The target is nitrogen regulatory protein P-II from Bacillota, one of a family of signaling proteins that regulate nitrogen metabolism. The site spans a largely hydrophobic beta-sheet face, a neighboring stretch of short helices and loops, and the C-terminal tail.

Target sequence: MKILFIVINNEEHLRELVEEFAENDIKGGTILESKGLGNLTNKYIEEGYFTYLKIFMPSPINYNKTIFLVLDDEKIDIAKKCVRKILGDMSKANTGIMFTLNVDDVEGLTK

The binder is an 85-residue, three-helix minibinder, starting from this sequence: SRPARMATLQRLMSAVLNFAEYLLESFSAGRVTEEAVERQMRSMLEAIVRVLERRGFTEEEIEGFIRAFREVLDVLMREVRRRAH

Each trial edits the best design so far, called the reference. All structures and binding effects here are computed, not measured.

## Trial 1: L9N/V51S/L76Y/E79D

Binder Leu9, Val51 and Leu76 touch target Phe56, Phe99 and Leu40, respectively, while binder Glu79 forms a salt bridge with target Lys43. The variant's predicted interface is likely on a par with the reference's, so the starting design stays. Asp79 keeps a hydrogen bond to target Tyr44 but loses the salt bridge, suggesting that this charge pair is dispensable here.

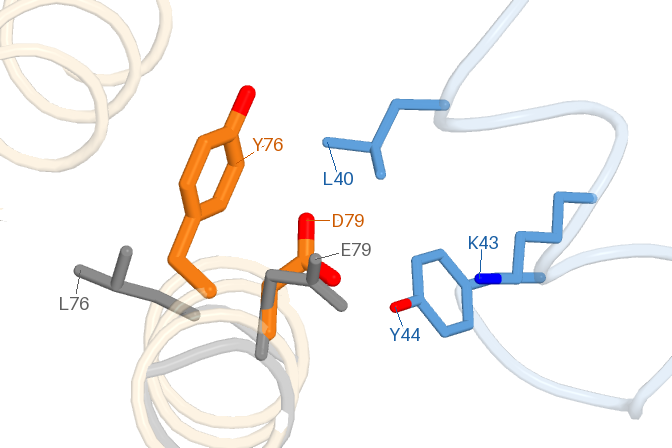
E79D and L76Y near target Leu40, Lys43 and Tyr44, with old side chains gray, new ones orange and target residues blue. Throughout, dashed lines are the polar contacts of just the one model drawn; only those that persist from model to model count as bonds in the text.

## Trial 2: V51L

Val51, on the binder's second helix, rests against target Phe99. With leucine there, the predicted result is a gain in binding, and this becomes the reference. Leu51 keeps that contact, and binder Arg11 now reaches target Asn94 and Ile97. The longer hydrophobic side chain may fit the sheet more snugly.

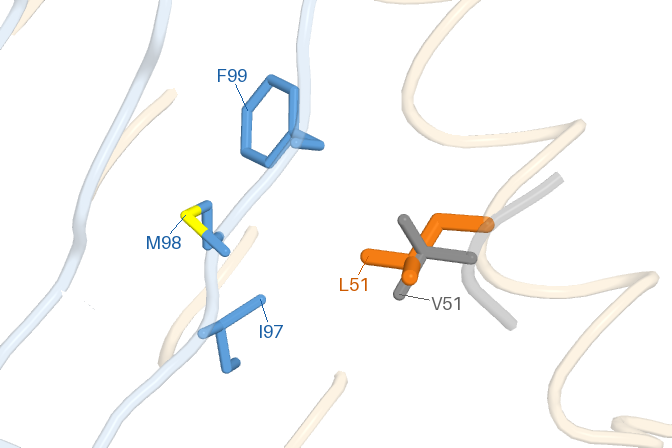
V51L beside target Ile97, Met98 and Phe99.

## Trial 3: N18D/V75A

Binder Asn18 hydrogen-bonds to target Ser34 and Thr66, and binder Val75 nestles among target Leu40, Tyr44, Tyr49 and Phe50. Versus the reference, the variant is predicted to bind about equally well, and it is set aside. Asp18 still bonds to Thr66 and Ala75 still meets Tyr44 and Phe50, which may be enough.

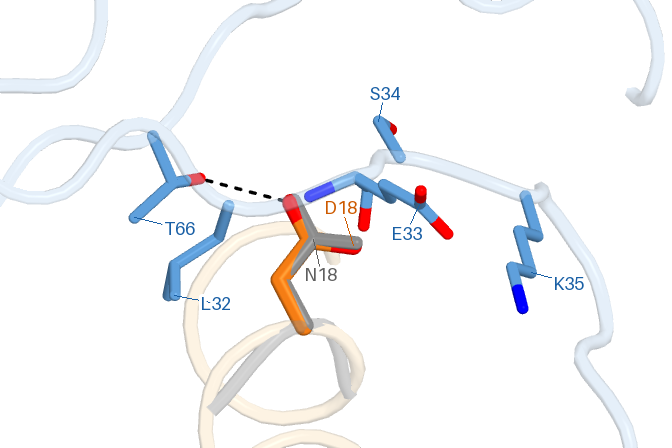
N18D with target Leu32, Ser34 and Thr66.

## Trial 4: Q10M/A47L

Binder Gln10 lies against target Phe56, and binder Ala47 against target Leu101. Given these edits, binding is expected to be greatly diminished. Both new side chains touch more of the target, but binder Phe19 loses target Phe68 and Leu109. Added bulk may shift the binder on the sheet, though neither edit can be singled out.

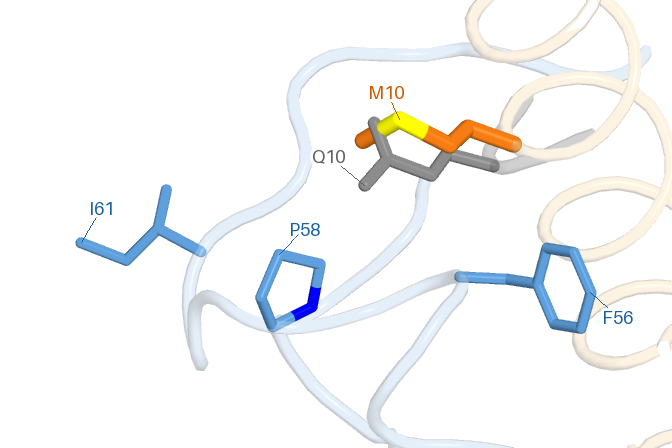
Q10M near target Phe56, Pro58 and Ile61.

## Trial 5: M13Q/R55K/R78M/E79Y

Binder Met13 contacts target Leu53, Phe56 and Met57, while Arg55 grazes target Ile97. Binder Arg78 and Glu79 both meet target Tyr44. In the model, the edits appear to impair binding. Gln13 loses Met57, and Tyr79 gives up the polar bonds to target Lys43 and Tyr44. A polar glutamine in a greasy patch is one plausible cost.

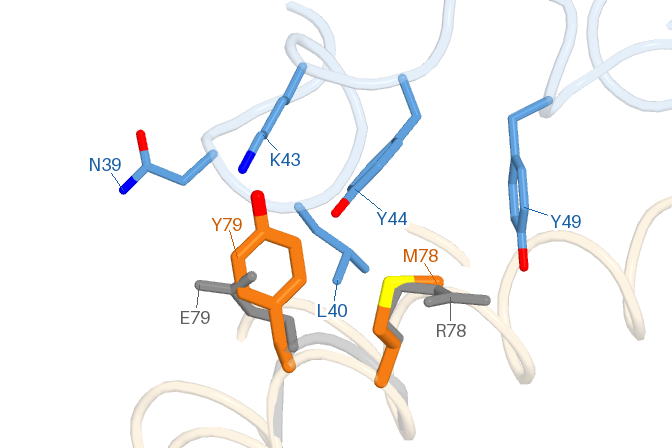
E79Y and R78M with target Leu40, Lys43, Tyr44 and Tyr49.

## Trial 6: V75M

Val75, on the binder's third helix, sits among target Leu40, Tyr44, Tyr49 and Phe50. With methionine, the predicted interface is likely worse than the reference's. Met75 trades Leu40 and Tyr49 for target Thr41, and binder Glu21 loses its bond to target Asn39. Since alanine was tolerated in trial 3, the pocket seems to have a size limit.

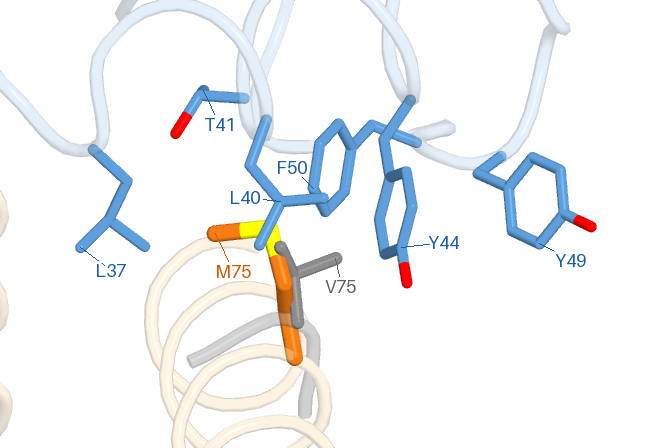
V75M among target Leu40, Thr41, Tyr44, Tyr49 and Phe50.

## Trial 7: R11M

Arg11, on the binder's first helix, hydrogen-bonds to target Asn94 and touches target Ile97. For methionine, the computed result is near parity in binding, so the reference stands. Met11 lies along target Val7, Ile8, Asn9, Gly96 and Ile97, where nonpolar contact may offset the lost hydrogen bonds.

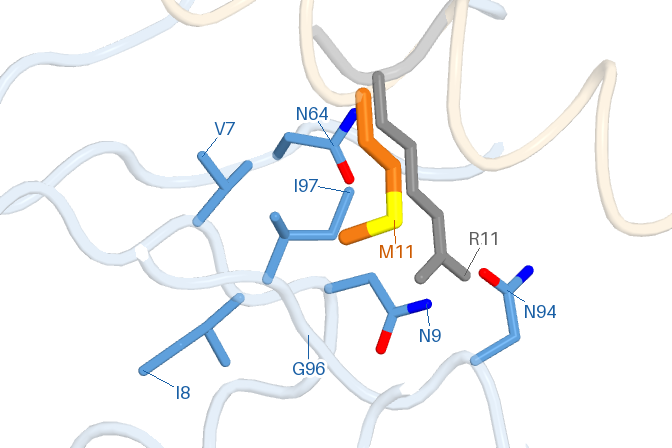
R11M beside target Val7, Asn9, Asn94 and Ile97.

## Trial 8: E21F

Binder Glu21, on the first helix, hydrogen-bonds to the backbone of target Asn39 and Leu40. Versus the reference, E21F is predicted to bind worse. Phe21 instead leans on target Gly36 and Leu37. A carboxylate suits the exposed backbone amides at the start of a helix, and the ring probably cannot make up for those bonds.

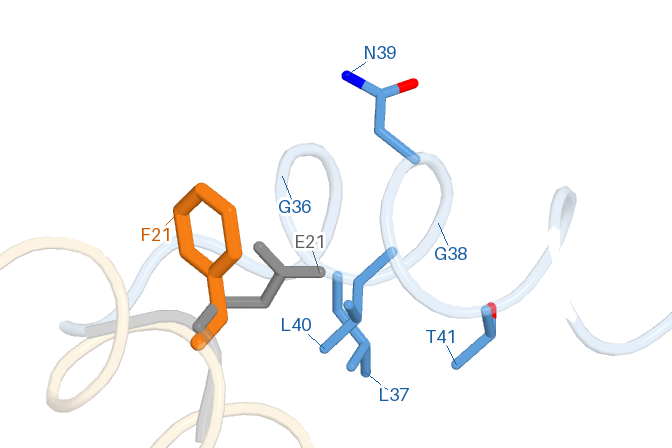
E21F near target Gly36, Leu37, Asn39 and Leu40.

## Trial 9: L9A/L12G

On the binder's first helix, Leu9 touches target Phe56, and Leu12 touches target Ile97 and Phe99. Given both truncations, binding is expected to improve, and they are carried forward. Ala9 keeps Phe56, while Gly12 only skims Ile97. Binder Gln10 and Arg11 gain hydrogen bonds to target Phe56 and Asn9, respectively, so less bulk may let the helix settle closer.

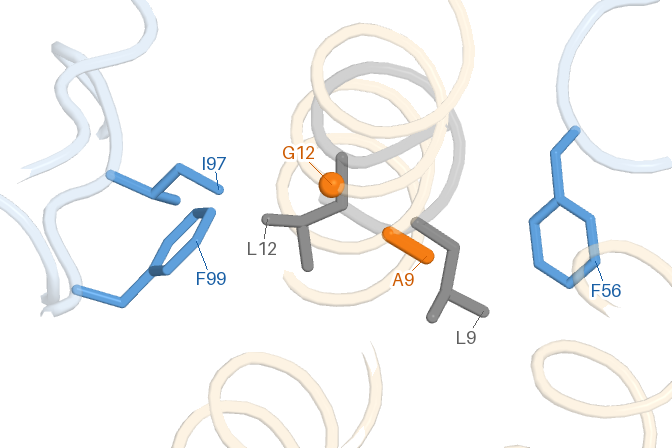
L12G and L9A with target Phe56, Ile97 and Phe99.

## Trial 10: V32Y/A68Y/L76M/R82Y

In the binder, loop residue Val32 brushes the target's tail, Ala68 meets target Tyr52 and Phe56, Leu76 touches target Leu40, and Arg82 lies near target Lys43. Modeled together, the edits appear to weaken binding. Tyr32 gains a backbone bond to target Glu107, but Tyr68 leaves both aromatic partners and binder Gln10 loses Phe56. Crowding at binder position 68 is one possible cause.

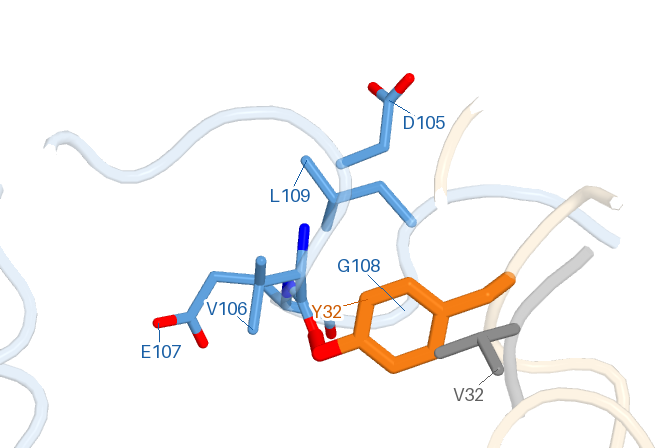
V32Y beside target Val106, Glu107 and Leu109.

## Trial 11: A15V/F19G/E71K/E79R

Binder Ala15 touches target Phe99, and Phe19 meets target Phe5 and Phe68. Binder Glu71 bonds to the backbone of target Thr51, Tyr52 and Leu53, while Glu79 pairs with target Lys43. The predicted interface is likely far worse than the reference's. Gly19 abandons the aromatic contacts, and the two charge reversals erase the glutamates' polar bonds. Any of these losses could contribute.

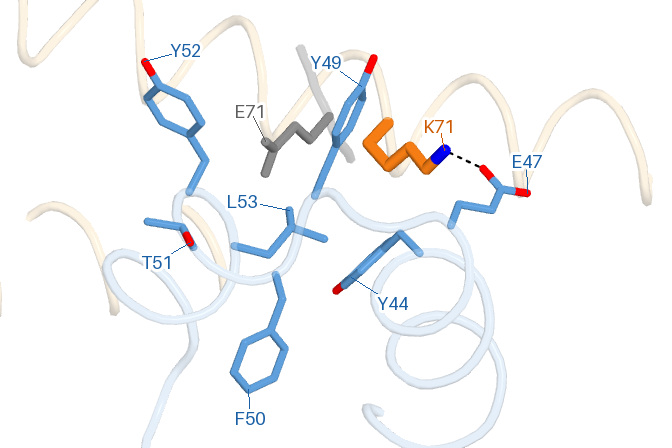
E71K with target Tyr44, Tyr49, Thr51, Tyr52 and Leu53.

## Trial 12: R11M

In the present reference, binder Arg11 hydrogen-bonds to both Asn9 and Asn94 of the target. Replacing it with methionine again gives roughly equal predicted binding, and arginine stays. Met11 retains contact with target Val7, Gly96 and Ile97, suggesting that packing serves this position adequately.

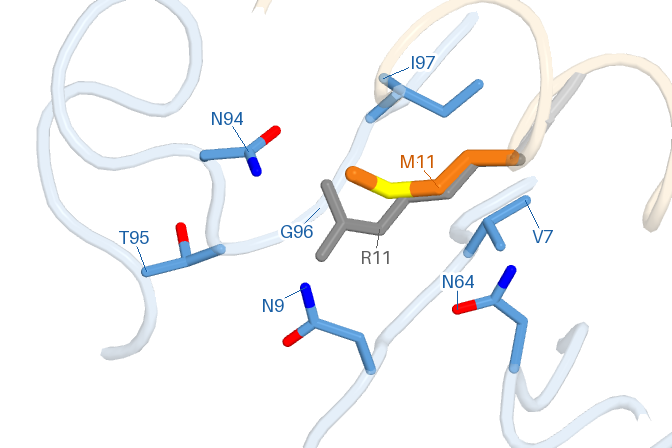
R11M near target Val7, Asn94, Gly96 and Ile97.

## Trial 13: L17F/F19R/R39F/E79Q

On the binder, Leu17 touches target Leu53 and Met57, Phe19 meets target Phe5 and Phe68, Arg39 grazes target Asp105, and Glu79 pairs with target Lys43. Versus the reference, this variant is predicted to bind far worse. Phe17 loses Leu53, and Arg19 puts a charge against the two target rings. Burying that charge is probably costly, although the edit is not tested alone.

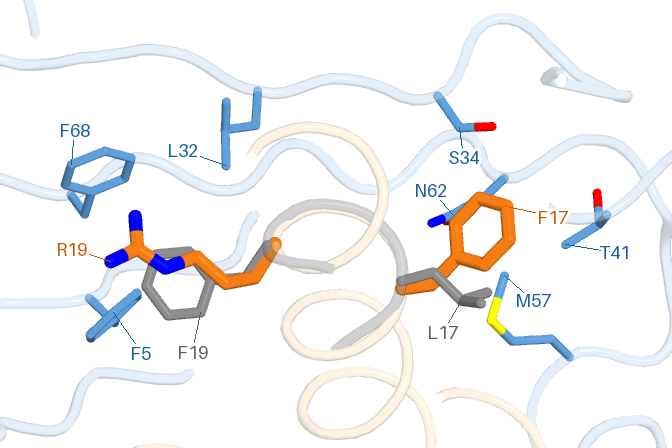
L17F and F19R with target Phe5, Thr41, Met57 and Phe68.

## Trial 14: R11M/Q40L/G64L/R67M

Binder Arg11 bonds to target Asn9 and Asn94, and Arg67 to target Tyr52. Binder Gln40 only skims target Leu109 and nearby residues, as Gly64 does target Tyr52 and Phe56. Given these edits, improved binding is expected, and all four enter the reference.

Binder Leu40 now rests on target Leu109, while Leu64 covers target Tyr52 and Phe56 and Met67 stays against Tyr52. R11M alone made little difference, so the gain probably involves hydrophobic contact from the other edits.

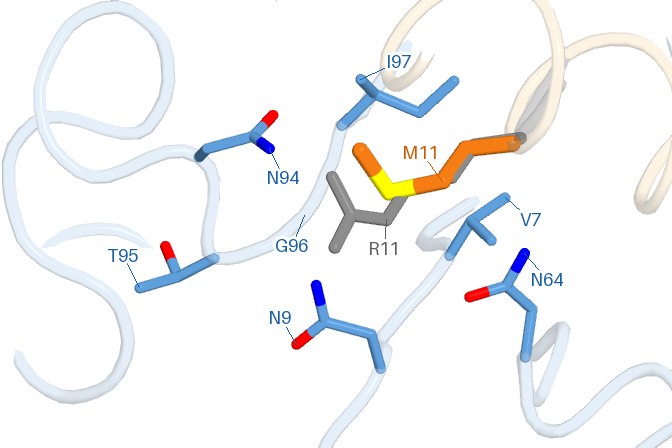
R11M with target Val7, Asn9, Asn94 and Ile97.

## Trial 15: V32I/A47Q

Binder Val32 lightly touches the target's tail, and Ala47 sits on target Phe99. In the model, the pair appears to leave binding essentially unaffected, and it is not kept. Ile32 remains peripheral. Gln47 reaches target Leu101 as binder Ser43 loses it, perhaps an even exchange.

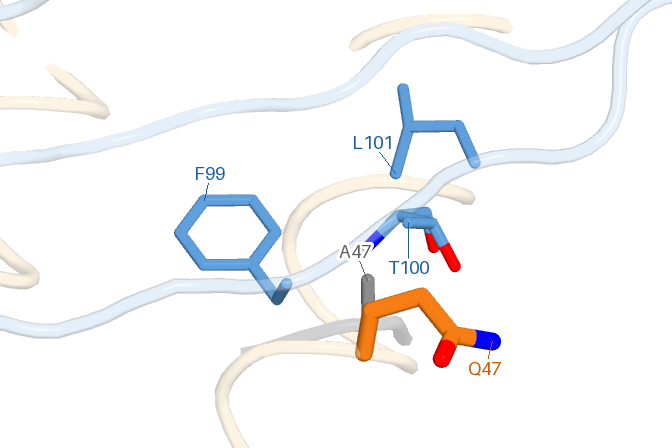
A47Q beside target Phe99, Thr100 and Leu101.

## Trial 16: N18A/M44L

Binder Asn18 touches target Leu32 and bonds to Thr66, while binder Met44 covers target Phe5, Phe99 and Leu101. The predicted interface is likely equal to that of the reference, which stays. Ala18 keeps only Leu32, and Leu44 keeps all three partners. The hydrogen bond seems optional, and leucine appears a fair substitute for methionine.

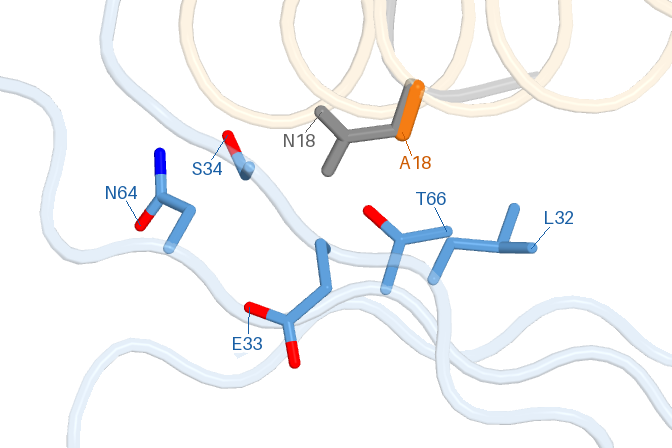
N18A near target Leu32, Ser34 and Thr66.

## Trial 17: A9M/Q10R/A29E/L64I

Binder Ala9, Gln10 and Leu64 all touch target Phe56, whereas Ala29 has no lasting target contact. The computed result is near parity in binding, leaving the reference unchanged. Arg10 loses a backbone bond and Ile64 loses target Tyr52, but both, like Met9, still meet Phe56, which may preserve the fit.

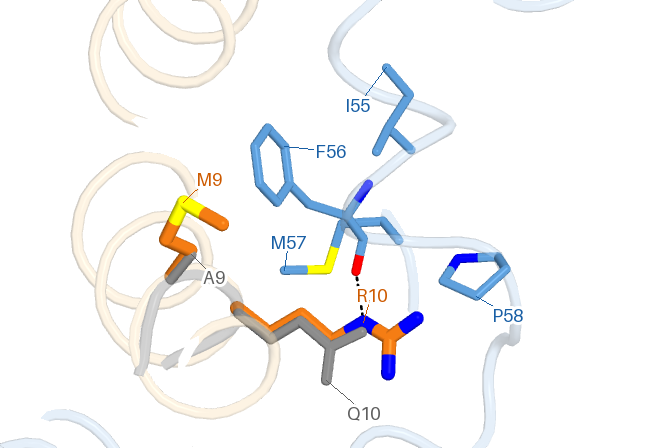
Q10R and A9M with target Ile55, Phe56 and Pro58.

## Trial 18: R55L/R82E

Binder Arg55 touches target Ser91, and Arg82 sits near the like charge of target Lys43. Versus the reference, the variant is predicted to bind about equally well and is not adopted. Glu82 forms a salt bridge with Lys43, while Leu55 hardly reaches Ser91. The effects may cancel, or both may be small.

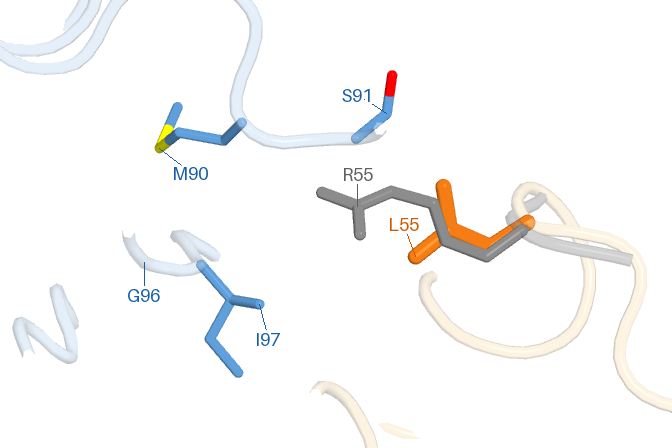
R55L near target Met90, Ser91 and Ile97.

## The final design and the target's preferences

The best design is the trial 14 variant, which carries L9A/R11M/L12G/Q40L/V51L/G64L/R67M and is predicted to bind far better than the start.

Final sequence: SRPARMATAQMGMSAVLNFAEYLLESFSAGRVTEEAVERLMRSMLEAIVRLLERRGFTEEEIELFIMAFREVLDVLMREVRRRAH

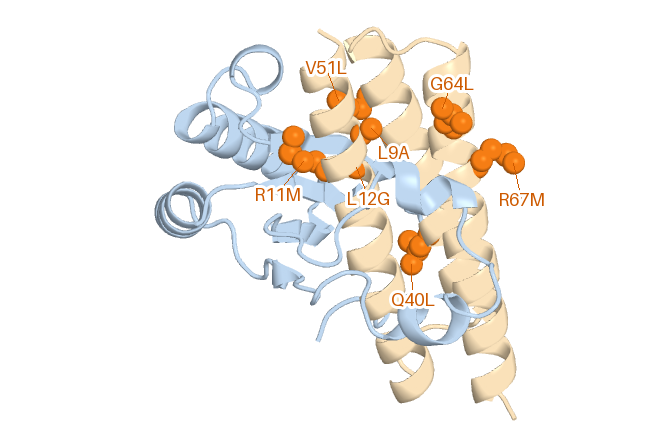
The final complex, with the target pale blue, the binder pale orange and side chains that differ from the start as orange spheres.

The predictions favor hydrophobic coverage of two target patches. On the sheet, binder Phe19, Tyr22, Met44, Ile48 and Leu51 together cover target Phe5, Phe68, Ile97 and Phe99, with leucine preferred to valine at position 51. Around target Tyr52, Leu53 and Phe56, the binder supplies Met13, Leu17, Leu64, Met67 and Ala68. Small residues at binder positions 9 and 12 are favored as a pair, although position 9 also accepts larger ones.

The favored polar anchors are binder Glu21 and Glu71, both bonded to target backbone, though only Glu21 is tested alone. An acid at binder position 79 also looks prudent, since every variant without one fares worse in the predictions, always alongside other edits. Binder positions 11 and 18 are more forgiving.

The predictions argue against an aromatic ring at binder position 21 and a long side chain at 75. Less directly, they discourage removing the ring of Phe19, reversing the charge of Glu71, making position 13 polar or crowding position 68.